Reshaping a minibinder against thymidylate kinase

The starting design is a 91-residue minibinder that lays three strands and an acidic loop against thymidylate kinase from Paracoccaceae. All structures and binding outcomes here are computed predictions, with no measurements behind them.

Target sequence: MRKGVFITFEGIDGSGKSTQSRLAHKALIARGHEVVLTREPGGSPGAEEIRALLVRGESDRWSPETELILFNAARRDHVERTVLPALDRGAIVLCDRYVDSTRGYQGGDPARARLIDLMHRELIGLDPDLTILIDLDPALASARDASVKGAETRFEGRGDPFMAAVAGRLRARALQEPDRFRVLDGAMTAEALSERVVAEIDSRLQEKRGGPGHSGPSL

Starting design: MFKIGDYEVFYSIYEDDDNKDGTLYLDIMFFNKKDGKLITFTLILNDPTEEELETLKEIFENGLKSDATVTLNGKTYTAEELKELLKKQLK

In the binder's loop, Asp17 forms salt bridges with target Lys17 and Arg97, Asp16 pairs with target Arg22, and Asp18 hydrogen-bonds to the target backbone around Gly16. On the binder's strands, Ser12 and Asp27 engage target Arg39, while Phe10, Met29 and Phe31 cover the target surface around Pro45 and Glu48. Every change is made in the binder, and each design is compared with the parent sequence, the best one so far.

What is the predicted effect of Y14D with F31R on binding? Negative, so the parent stays. Binder Tyr14, in the loop, only grazes target Arg22 and Arg51, whereas Phe31 on strand 3 rests against target Pro45 and Arg81. The variant cannot be placed reliably. Putting a positive charge beside target Arg81 is a plausible cause, though either change could contribute.

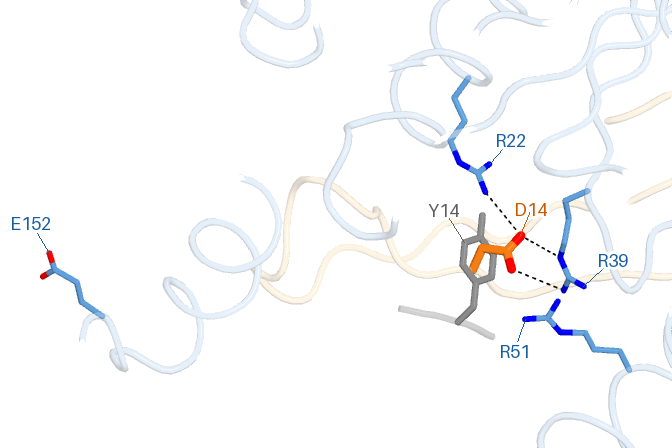
Y14D near target Arg22, Arg39 and Arg51, with the old side chain gray, the new one orange and target residues blue. These views use one predicted model apiece and draw its polar contacts as dashes; the text follows the consensus of the predictions, so the two can differ.

Would F10P with D21I likely compromise the binder's hold? Yes, a weaker hold is predicted. Binder Phe10 on strand 2 covers target Ser44, Pro45 and Glu48, while the binder's loop residue Asp21 has no lasting partner. No dependable pose emerges. Proline removes both the aromatic ring and a backbone hydrogen-bond donor, so it may disturb the strand as well as the contact.

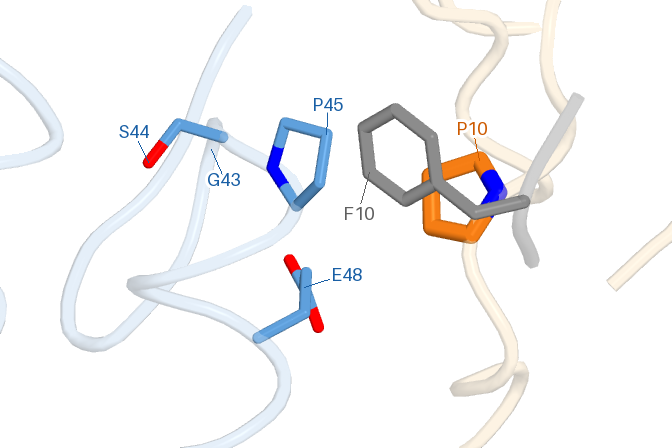
F10P beside target Ser44, Pro45 and Glu48.

Does F10Y with G36E impair binding? No, predicted binding is about the same, and the parent is retained. Binder Tyr10 keeps only target Pro45 among the old ring's partners, while Glu36 on strand 4 adds a salt bridge to target Arg81. The binder shifts, its Ser12 gaining a hydrogen bond to target Glu48 and its Asp17 losing one to target Gly14. Gains and losses may cancel.

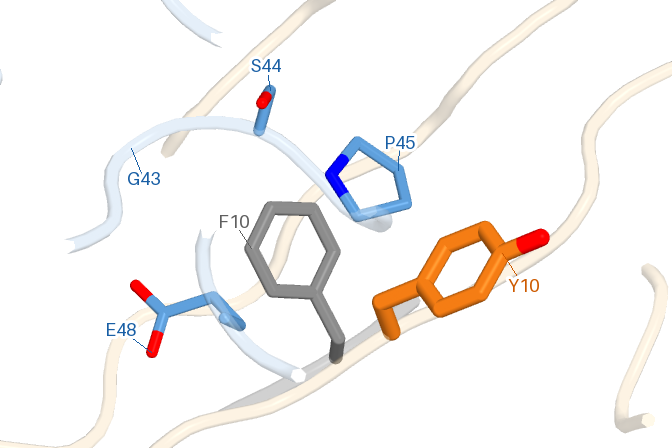
F10Y beside target Ser44, Pro45 and Glu48.

Does F10K with K20Y make the association less stable? Yes, it is modelled as less stable, and neither change is kept. Binder Lys20, in the loop, has no steady contact to lose. Suspicion therefore falls on trading the binder's Phe10 ring for a flexible, charged chain, but the variant's placement is too uncertain to confirm this.

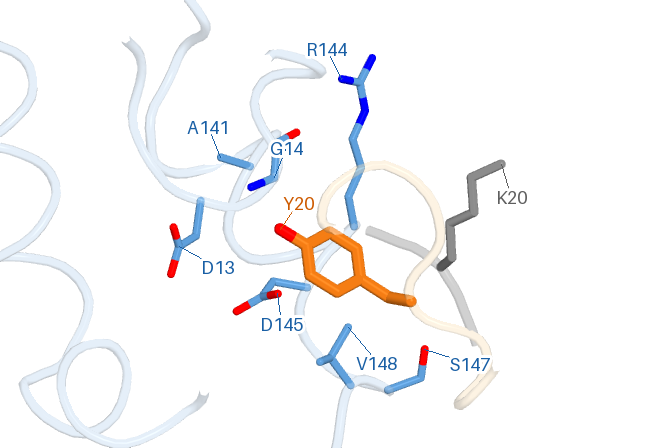
K20Y, overlaid on the parent's pose, near target Asp13, Arg144 and Asp145.

How should N19F with Y25F affect binding? Positively: predicted binding improves, and this design becomes the parent sequence. In the binder's loop, Phe19 brushes target Thr19 and Arg22, where Asn19 has no steady contact. On strand 3, binder Phe25 lies against target Arg22 just as tyrosine does. Extra nonpolar surface may help, but these small differences do not clearly explain the gain.

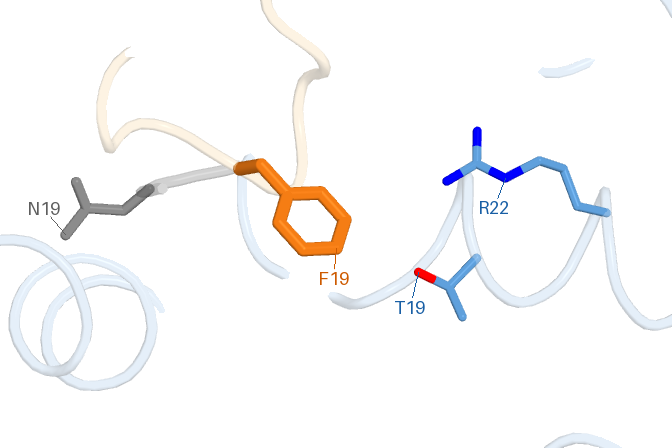
N19F near target Thr19 and Arg22, with the old binder overlaid on the new pose.

Would S12N with K37L likely loosen the binder's hold? Yes, the predicted hold is far weaker. Binder Ser12 on strand 2 hydrogen-bonds to target Arg39, whereas Lys37 on strand 4 scarcely reaches target Arg89. The variant finds no convincing placement. Asparagine is polar too, but its greater length may not suit that hydrogen bond.

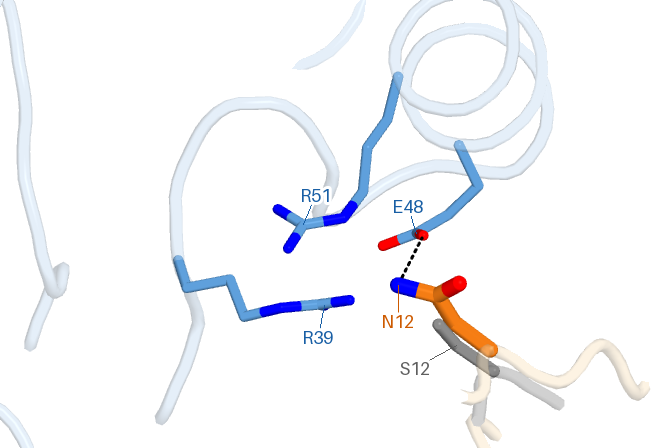
S12N near target Arg39, Glu48 and Arg51.

Does K20H with L38K impair binding? Yes, severely, according to the prediction. In this parent, binder Lys20 forms a salt bridge with target Asp13, and Leu38 on strand 4 nestles against target Thr38, Gly43 and Thr82. A mostly neutral histidine would probably give up the bridge, and lysine would bring charge into a packed spot. Neither idea can be checked without a reliable pose.

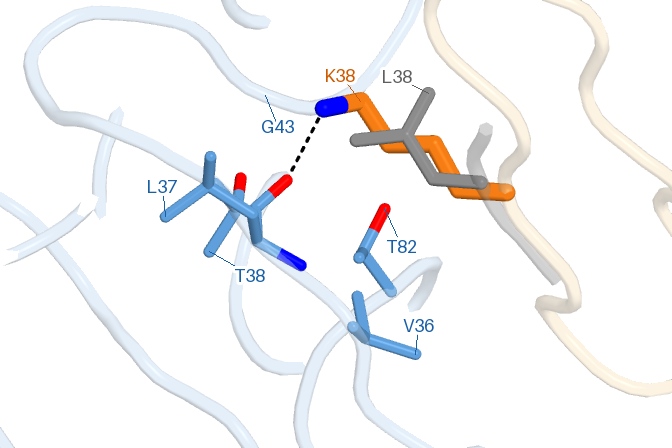
L38K among target Thr38, Gly43 and Thr82.

Does F10I with M29V destabilize the association? Yes, it is computed to be much less stable, with no well-defined pose. Binder Phe10 touches target Pro45 and Glu48, and Met29 on strand 3 also leans on that glutamate. Shortening both side chains together may leave the patch poorly covered.

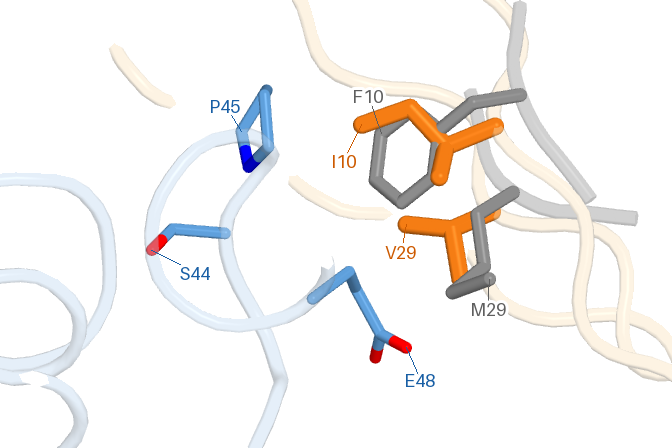
F10I and M29V, overlaid on the parent's pose, near target Ser44, Pro45 and Glu48.

What is the expected effect of G22N with T40I on binding? Strongly negative, so the parent stands. Binder Gly22, in the loop, has no regular target partner, and Thr40 on strand 4 just skims target Leu37. The variant's position is unresolved, and the old contacts explain little. The loop may need glycine's flexibility, or isoleucine may fit poorly in place of threonine.

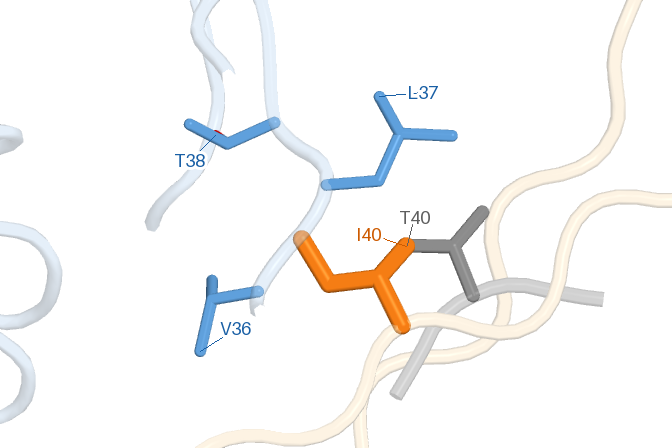
T40I beside target Val36, Leu37 and Thr38.

Would F10I with Y14D likely compromise the hold? Unlikely; the hold is predicted to tighten, and both changes enter the parent sequence. Binder Ile10 preserves the packing against target Pro45 and Glu48, while Asp14 gains a hydrogen bond to target Ser18. Binder Glu8 and Leu38 also pick up target Pro45 and Val36, respectively. Both changes appear in earlier, weaker designs, which casts suspicion on their companions there, M29V and F31R, although F31R was tried in a different parent.

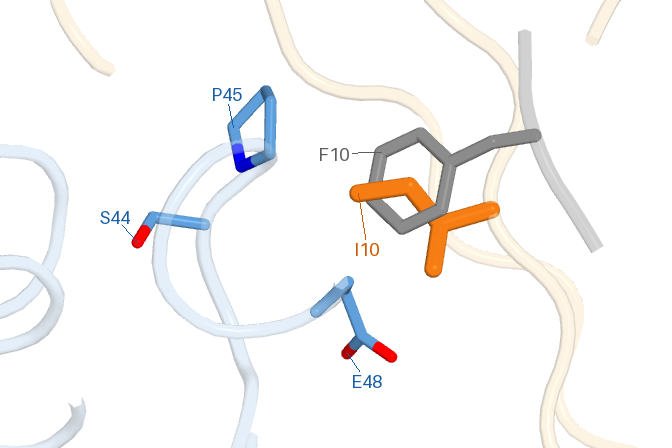
F10I beside target Ser44, Pro45 and Glu48.

Does T42H with A68L impair binding? No, predicted binding improves, and both are carried forward. On strand 4, binder Thr42 hardly meets the target, but His42 lies against target Arg22 and hydrogen-bonds to it, while binder Phe25 loses its contact there. Binder position 68, in a loop, makes no steady contact either way, so the longer, polar histidine is the likelier contributor, though it is not tested alone.

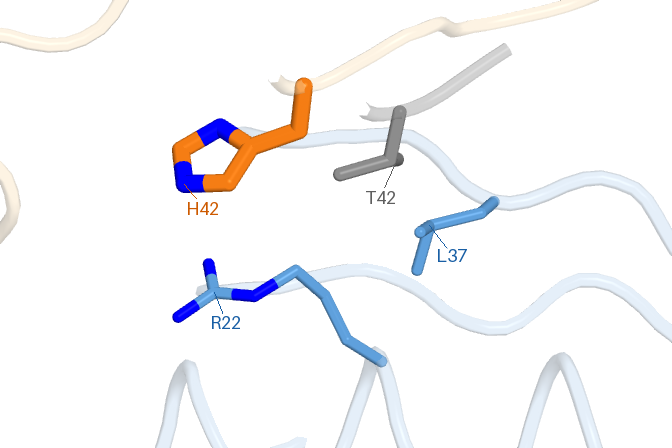
T42H near target Arg22 and Leu37.

Does I10F with M29F make the association less stable? No, it is modelled as more stable, giving a new parent sequence. Binder Phe10 keeps target Glu48 and exchanges Pro45 for Gly43 and Ser44, while binder Phe29 retains only target Arg39 among methionine's partners. The pose shifts, and binder Asp16 leaves target Arg22 and holds target Gly14 and Lys17 in place of binder Asp17. The two broad rings may fit this surface better together.

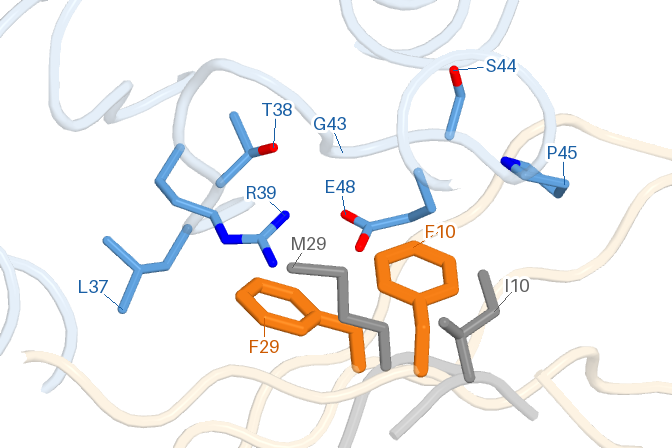
I10F and M29F near target Arg39, Gly43, Ser44 and Glu48.

What is the predicted effect of K20R with T40V on binding? Strongly negative. Binder Arg20 keeps lysine's contact with target Asp145 and adds Asp13, and the binder moves. In the parent, binder Thr40 hydrogen-bonds to the backbone of target Leu37; valine, similar in shape but without a hydroxyl, only grazes it. That lost bond is a plausible cause, though arginine may share the blame.

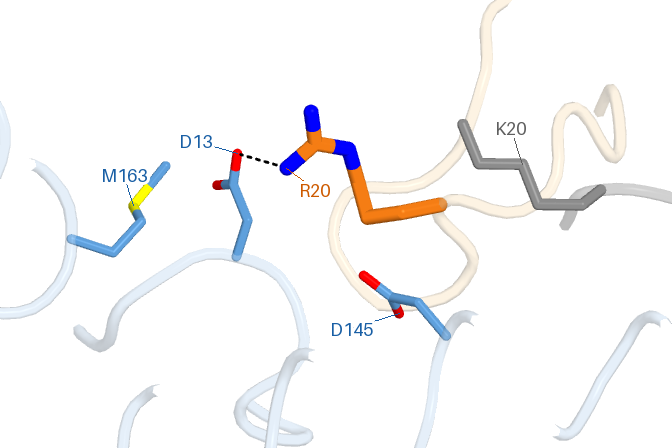
K20R near target Asp13 and Asp145, with the old binder overlaid on the new pose.

Would Y11M with D14A likely weaken the hold? Yes, a much weaker hold is expected. On strand 2, binder Met11 loses tyrosine's faint contact with target Arg39, and binder Ala14 brushes target Arg51 instead of Ser18 and Arg22. Such light contacts hardly explain so large a drop. Rearrangements elsewhere, including binder Phe10 leaving target Gly43, may matter.

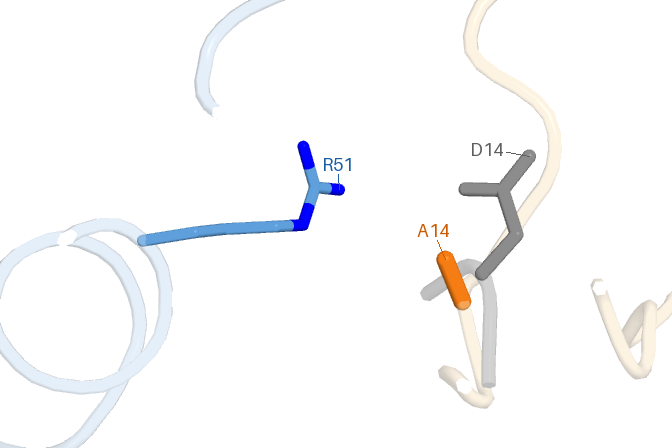
D14A near target Arg51, with the old binder overlaid on the new pose.

Does M1Y with K20R impair binding? Yes, predicted binding is impaired. At the binder's N-terminus, Tyr1 keeps target Pro45 and trades Glu48 for packing and a hydrogen bond with target Glu49. Binder Arg20, however, leaves target Asp145 for target Arg144, where repulsion between like charges may outweigh any gain.

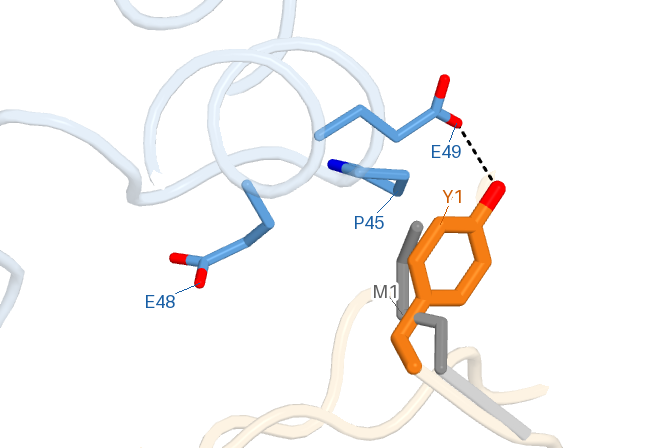
M1Y beside target Pro45, Glu48 and Glu49.

Does D16G with L38R destabilize the association? Yes, computed stability falls sharply, and the parent stays. Binder Asp16 forms salt bridges with target Lys17 and Arg97, which glycine cannot supply. Binder Leu38 fits against target Val36, Thr38 and Thr82, a spot that probably suits a long, charged arginine poorly. No trustworthy pose emerges, and either change could be responsible.

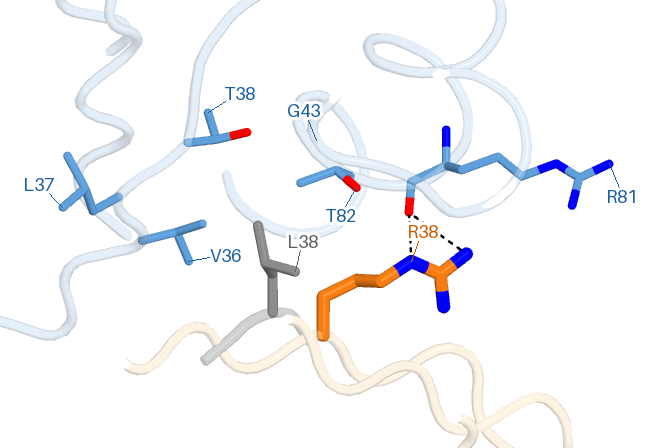
L38R among target Val36, Thr38 and Thr82.

The best design overall is the one produced by I10F with M29F, and it is predicted to bind far better than the start, with a confidently modelled interface. It carries Y14D, N19F, Y25F, M29F, T42H and A68L, with position 10 back at phenylalanine.

Final design: MFKIGDYEVFYSIDEDDDFKDGTLFLDIFFFNKKDGKLITFHLILNDPTEEELETLKEIFENGLKSDLTVTLNGKTYTAEELKELLKKQLK

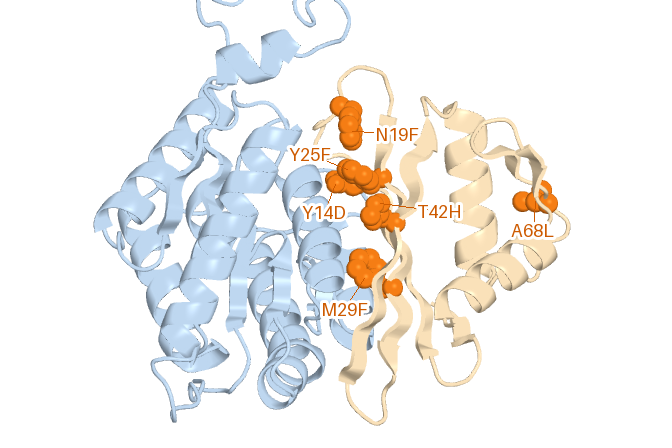
The final complex, with the target pale blue, the binder pale orange and side chains that differ from the start as orange spheres.

Against this target, the predictions favor an acidic loop beside a largely nonpolar sheet face. In the loop, binder Asp16 pairs with target Lys17 and Arg97 despite the nearby target Asp13 and Asp96, and binder Asp18 hydrogen-bonds to the target backbone at Gly16, Ser18 and Thr19. On the sheet, they favor rings at binder positions 10, 25, 29 and 31, against target Glu48, Arg22, Arg39 and Pro45 respectively, and leucine at 38, against target Val36 and Thr82. Isoleucine or tyrosine can serve at 10 in some settings. Polar side chains complete the binder's face: Ser12 for target Arg39, Thr40 for the backbone of target Leu37, and His42 for target Arg22.

Because the changes come in pairs, what to avoid remains an inference. The predictions disfavor binders with proline or lysine at 10, positive charge at 31 or 38, shorter side chains at both 10 and 29, alanine at 14, or the replacements tried for Ser12, Asp16, Lys20 and Thr40.